User: The target is the sulfurtransferase-like selenium metabolism protein YedF, from Bacteroidota.

Target sequence: MSKEINSKIAIIINRHGMGEGAKELTHTLVKNYLTLLLSENHVPSYICLYADGVKFACTGSNVIEELNALEQAGSKIVICKTCLLFNNLLEDVQTGTIGTMLDIIDVQQNSTKVITL

Starting minibinder: GIIIKYILIKIISKIVYKITKKKIKKIKKKNKGKGNGEEENEEIEKVIKKVRKIERILIKIVLLLL

Modelled complex:
């Protein structure tokens, strides 16, 4: 068995969607991705949201429940404060933890694998 | 069972949301006309961080007890 700390995986979401395409499709892809992480027990150590990706942690997102479930399963969800302020979303945060770019850098530097959606 | 857990978690989130909005409304009223937007945002951030911490704990209690 591999050691858990050696398998620290960080998921980065830095756009309001996954891939290129119609908004409905790219949002559905994010939801499917997070749902499958849960059902396949591939719970990442971290999920970092910045730029437009912060919208997924805010009111109106289609993935609040999935993010909450991942958080309860052990993921630390870090949301970029600067990005929230720019988008006027600070008061709309529904899940995760507000952090800084330094927090996100630290996650990226200390994770064994970093996957950007 | 699991349906009751899900209902309780939804209720907790709704209550937390209402409390958060009331606290933010008070912060905005207190800072109205003072031109201190940066300080206002710091106060709002503090509330959200505290409320999210409490919500996480409450949800965990529901999941462990039920």
């Amino acid at each position: 068995m591999s050691k858990e700390i050696n398998s620290k995986i960080a998921i980065i979401i830095n756009r309001h969607g996954m891939g290129e395409g119609a908004k409905e499709l790219t949002h559905t892809l994010v939801k499917n991705y997070l749902t499958l992480l849960l059902s396949e027990n591939h719970v990442p150590s971290y999920i970092c949201l910045y730029a437009d990706g912060v919208k997924f942690a805010c009111t109106g997102s289609n993935v609040i429940e999935e993010l909450n479930a991942l958080e309860q399963a052990g993921s630390k969800i870090v949301i970029c404060k600067t990005c929230l302020l720019f988008n006027n979303l600070l008061e709309d945060v529904q899940t995760g933890t507000i952090g800084t770019m330094l927090d996100i850098i630290d996650v990226q530097q200390n994770s064994t694998k970093v996957i950007t959606l | 069972g699991i349906i009751i857990k899900y209902i309780l978690i939804k209720i907790i989130s709704k209550i937390v949301y209402k409390i958060t909005k009331k606290k933010i409304k008070k912060i905005k009223k207190k800072n109205k006309g003072k031109g201190n937007g940066e300080e206002e945002n710091e106060e709002i951030e503090k509330v959200i961080k505290k409320v999210r911490k409490i919500e996480r704990i409450l949800i965990k209690i529901v999941l462990l007890l039920l």

All structures and changes in binding discussed here come from prediction, not measurement.

What does K60A do? The binder's K60, on helix 2, only grazes target Q72.

Advisor: It is predicted to be tolerated, and the starting design remains the reference, the best design so far. Alanine also grazes Q72, so the long lysine side chain seems to add little.

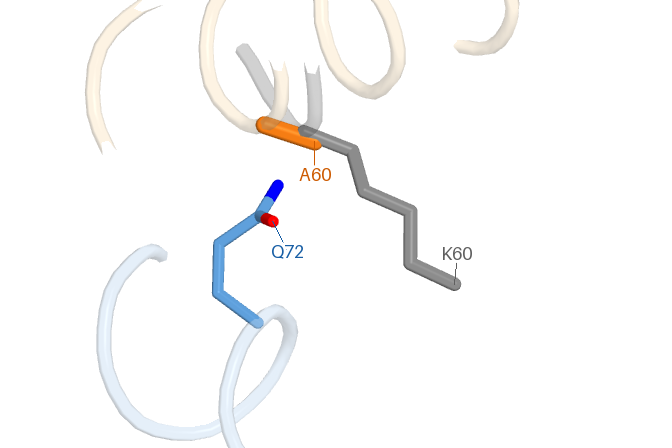
K60A beside target Q72, with the old side chain gray, the new one orange and target residues blue. Only one of the repeated predictions is pictured each time, with dashes for its possible hydrogen bonds; the text follows the consensus of the predictions, so the two can differ.

User: What about K10Q/R56A/K60E? Binder K10, on helix 1, forms a salt bridge with target E65. Binder R56, on helix 2, pairs with target E71 and hydrogen-bonds to Q72, G96 and T97.

Advisor: This variant is predicted to impair binding severely. It has no reliable placement on the target. Losing the arginine's network is a plausible cause, but the substitutions cannot be separated here.

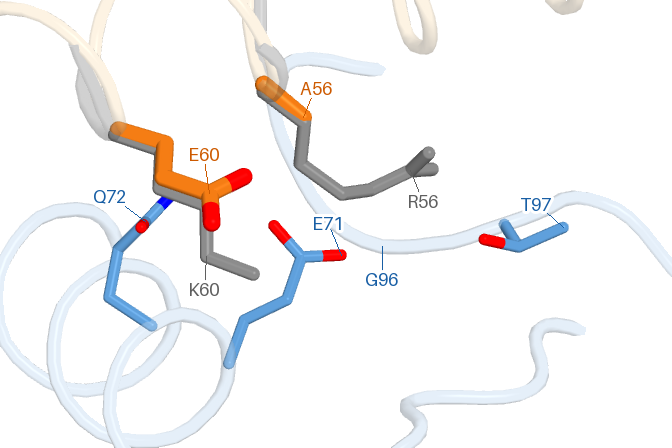
R56A and K60E overlaid on the reference pose, with target E71, Q72, G96 and T97.

User: And R52Y? On helix 2, R52 forms a salt bridge with target E71, rests against T95 and hydrogen-bonds to the G96 backbone.

Advisor: The substitution is computed to be highly unfavorable. No dependable binding mode emerges, perhaps because tyrosine lacks arginine's positive charge and flexible reach.

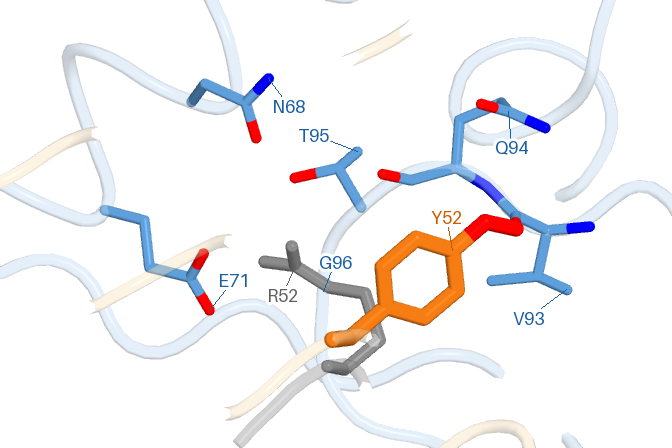
R52Y with target E71, T95, G96 and their neighbors.

User: Does R52L behave differently at that site?

Advisor: It too is predicted to be very damaging. The binder's placement is again uncertain. Leucine offers neither a salt bridge nor side-chain hydrogen bonds, which suggests that hydrophobic bulk is insufficient here.

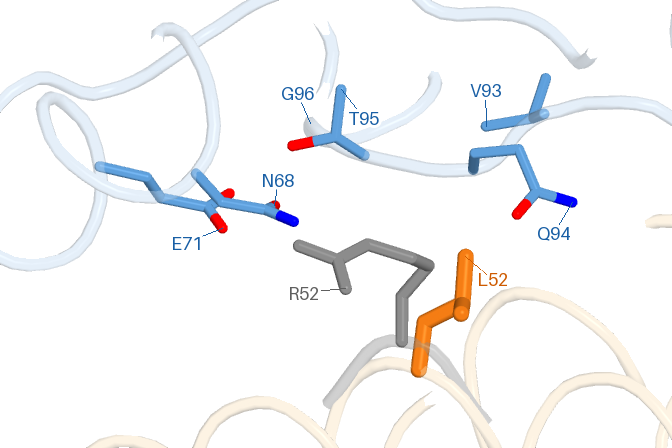
R52L overlaid on the reference pose, near target E71, T95 and G96.

User: How about N41W/R52S/I59K, all on helix 2? Besides the R52 contacts, binder N41 touches target L85 and L90, and binder I59 touches target Q72.

Advisor: The modelled interface deteriorates sharply. Without a trustworthy complex, there are no new contacts to interpret. Removing R52 may be explanation enough, so the other substitutions cannot be judged individually.

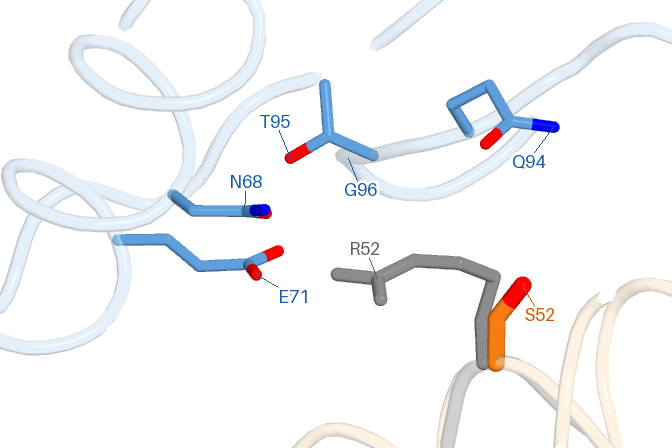
R52S overlaid on the reference pose, near target E71, T95 and G96.

User: What does K60D do, where the lysine grazes target Q72?

Advisor: It is predicted to impair binding. Aspartate still brushes Q72, but binder R56 loses its hydrogen bond to target T97. Since alanine is tolerated, the missing lysine is probably not the problem. The new negative charge may instead divert R56, one helical turn away.

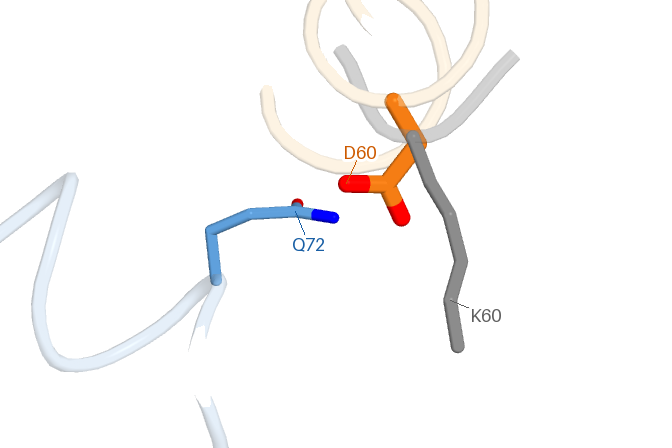
K60D beside target Q72.

User: And Y17K? This helix 1 tyrosine lies against target Q94.

Advisor: Predicted binding is essentially unchanged, so the reference stays. Lysine makes only glancing contact with Q94, and binder K21 loses its salt bridge to target D92. Neither the ring's packing nor that bridge appears essential.

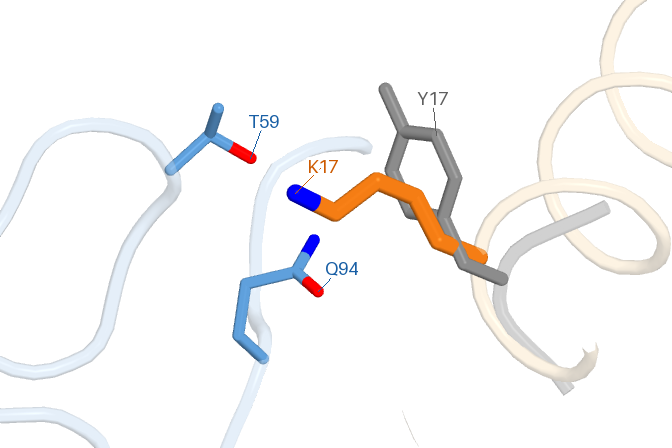
Y17K with target T59 and Q94.

User: What about L63Y, near the end of helix 2, where leucine leans on target Q72?

Advisor: The substitution is computed to be neutral and is not kept. Tyrosine leans on the same glutamine, suggesting that there is room for a ring but little to gain from it.

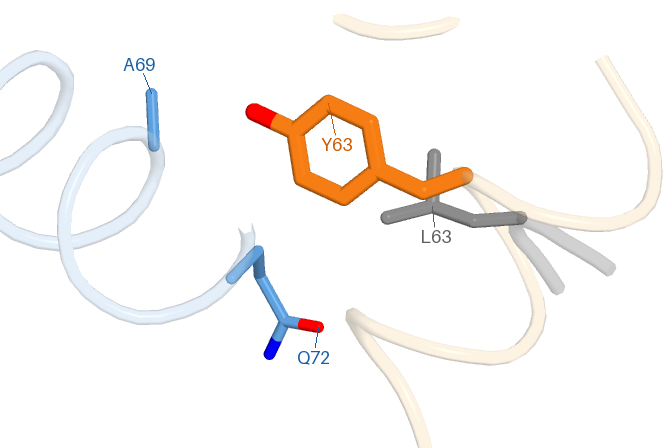
L63Y with target A69 and Q72.

User: How does R56S fare? This is the arginine contacting target E71, Q72, G96 and T97.

Advisor: It is predicted to be damaging. Serine keeps no lasting contact with the target, probably because it is too short to span the gap and has no charge to pair with E71. The penalty is smaller than for the substitutions at binder R52.

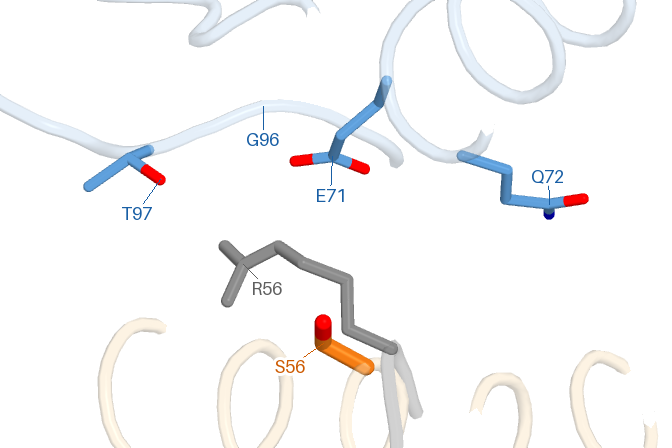
R56S with target E71, Q72, G96 and T97.

User: And I48V? On helix 2, I48 nestles against target L90, E91, V93 and I98.

Advisor: This is predicted to be tolerated, without displacing the reference. The smaller valine retains V93 and I98, which apparently provides enough hydrophobic contact.

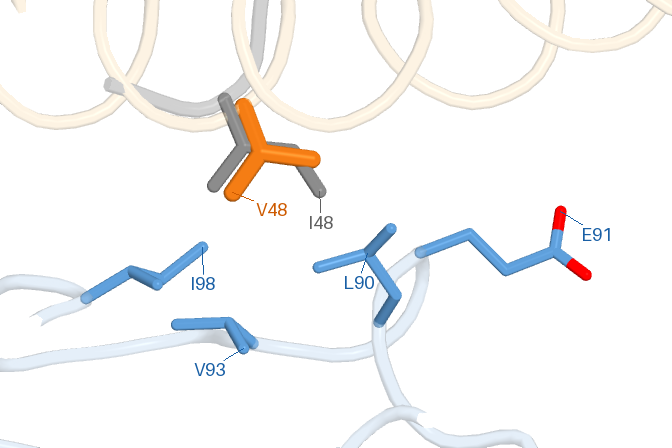
I48V with target L90, E91, V93 and I98.

User: What happens with K10N, at the lysine paired with target E65?

Advisor: Modelled binding holds level, and the reference stands. Asparagine touches E65 without a salt bridge. Binder Y6, I9 and S13 gain contacts with target A69, Q72 and N68, respectively, while binder E45 leaves target L90 and binder I48 leaves target E91. These gains and losses may cancel.

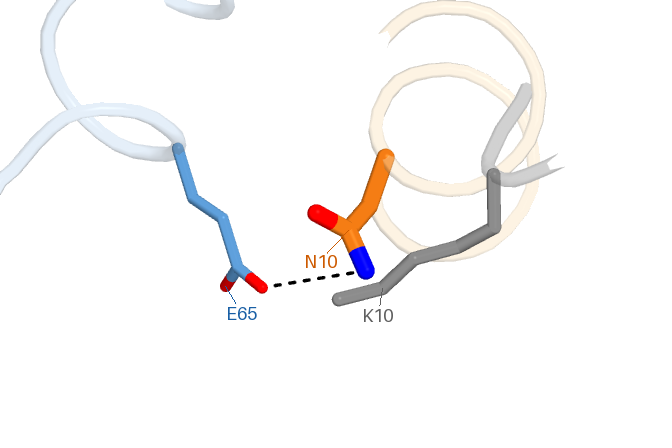
K10N beside target E65.

User: What about K49N? This helix 2 lysine rests against target I98.

Advisor: It is predicted to improve binding, and the variant becomes the reference. Asparagine keeps the contact with I98 and adds a hydrogen bond to its backbone. The short amide seems well placed to meet the main chain, likely outweighing the lost contacts of binder E45 with target L90 and binder I48 with target E91.

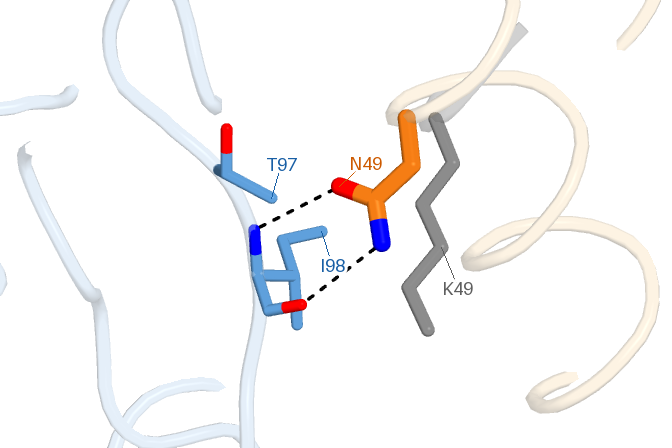
K49N with target T97 and I98.

User: With N49 in place, what does K10H/E45Y/R52L do? Binder K10, E45 on helix 2, and R52 form salt bridges with target E65, K81 and E71, respectively.

Advisor: The combination is computed to be strongly unfavorable. No convincing bound arrangement is found. R52L alone has a similar effect in the starting design, making it the likely cause and leaving the other substitutions unresolved.

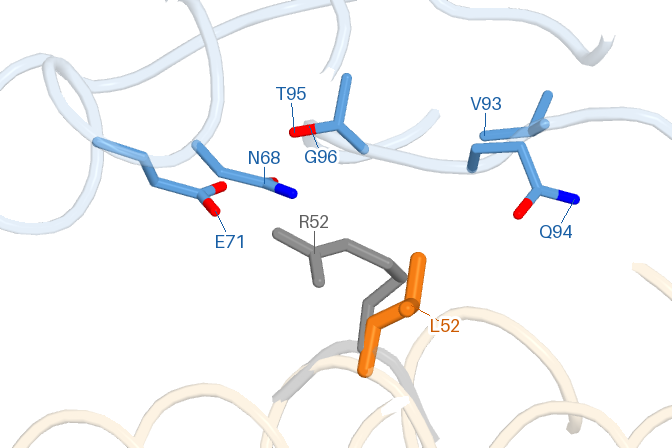
R52L overlaid on the reference pose, near target E71, T95 and G96.

User: And S13R/Y17K/E45V? Binder S13, on helix 1, has no stable target contact, and Y17 lies against target Q94. Binder E45 touches target I98 as well as pairing with K81.

Advisor: This variant is predicted to be advantageous and becomes the reference. Binder R13 hydrogen-bonds to target N68 and Q72, binder K17 hydrogen-bonds to target Q94, and binder V45 sits against target K81, L90 and I98. Binder E42 takes over the salt bridge to K81, and binder I48 regains L90. Meanwhile, binder K10 loses its bridge to target E65, and binder K21 loses its bridge to target D92 and its hydrogen bond to the E91 backbone.

Long hydrogen-bond donors plausibly suit the target's amides, and valine its hydrophobic patch. No single substitution can take the credit, though, and Y17K alone is neutral in the starting design.

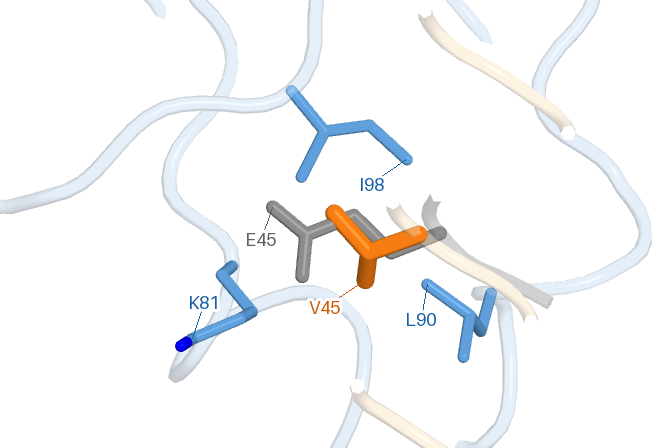
E45V with target K81, L90 and I98.

User: What does N41D do on that background? The asparagine touches target L85 and L90.

Advisor: It is computed to make little difference and is not carried forward. Aspartate keeps only L85, so this position's contact with L90 seems dispensable.

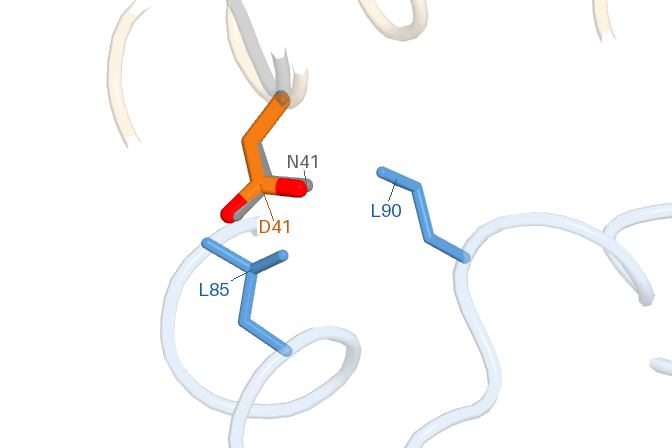
N41D with target L85 and L90.

User: How about I27V/N41D/E42D? Binder I27, on helix 1, has no persistent target contact, N41 touches those same leucines, and E42 pairs with target K81.

Advisor: Together they are predicted to be tolerated, leaving the reference unchanged. Binder V27 stays off the interface, D41 touches target L85, and binder D42 preserves the salt bridge. The flexible target lysine can probably reach either acid.

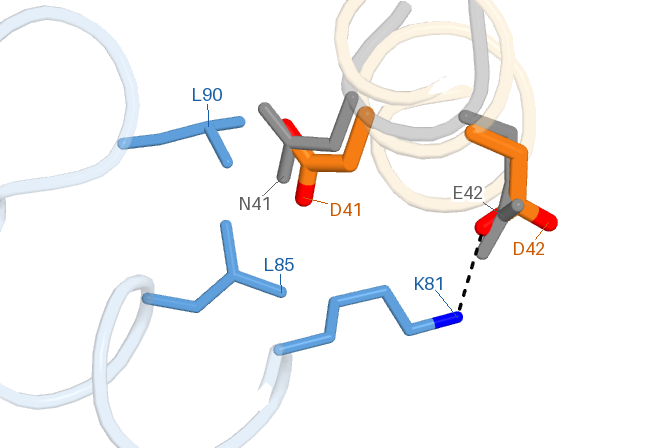
N41D and E42D with target K81, L85 and L90.

User: Which design is best overall, and what does this target want from a binder?

Advisor: The best carries S13R/Y17K/E45V/K49N. Its interface is modelled with confidence, and it is predicted to bind far better than the starting design.

Final sequence: GIIIKYILIKIIRKIVKKITKKKIKKIKKKNKGKGNGEEENEEIVKVINKVRKIERILIKIVLLLL

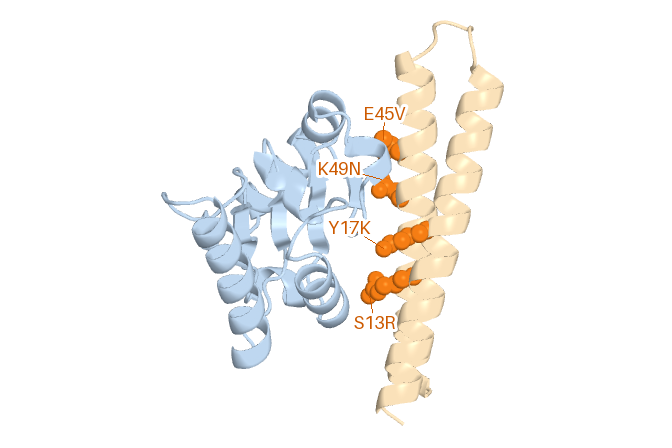
The final complex, with the target pale blue, the binder pale orange and side chains that differ from the start as orange spheres.

Above all, the predictions favor arginines at binder positions 52 and 56, where they pair with target E71 and hydrogen-bond to G96 and T97. They also favor asparagine at 49 for the backbone of target I98. Valine at 45 and isoleucine or valine at 48 cover the hydrophobic patch around I98, with an acid at 42 for target K81.

On helix 1, arginine at 13 and lysine at 17 reach target N68, Q72 and Q94, although their benefit is seen only together with V45. Binder I24 and K28 meet target E91, and binder I44 meets target L90, but these positions are untested.

Binder positions 10, 41 and 63 each accept an alternative with little predicted effect. The changes to avoid are replacing R52, shortening R56 to serine and placing aspartate at nearby position 60.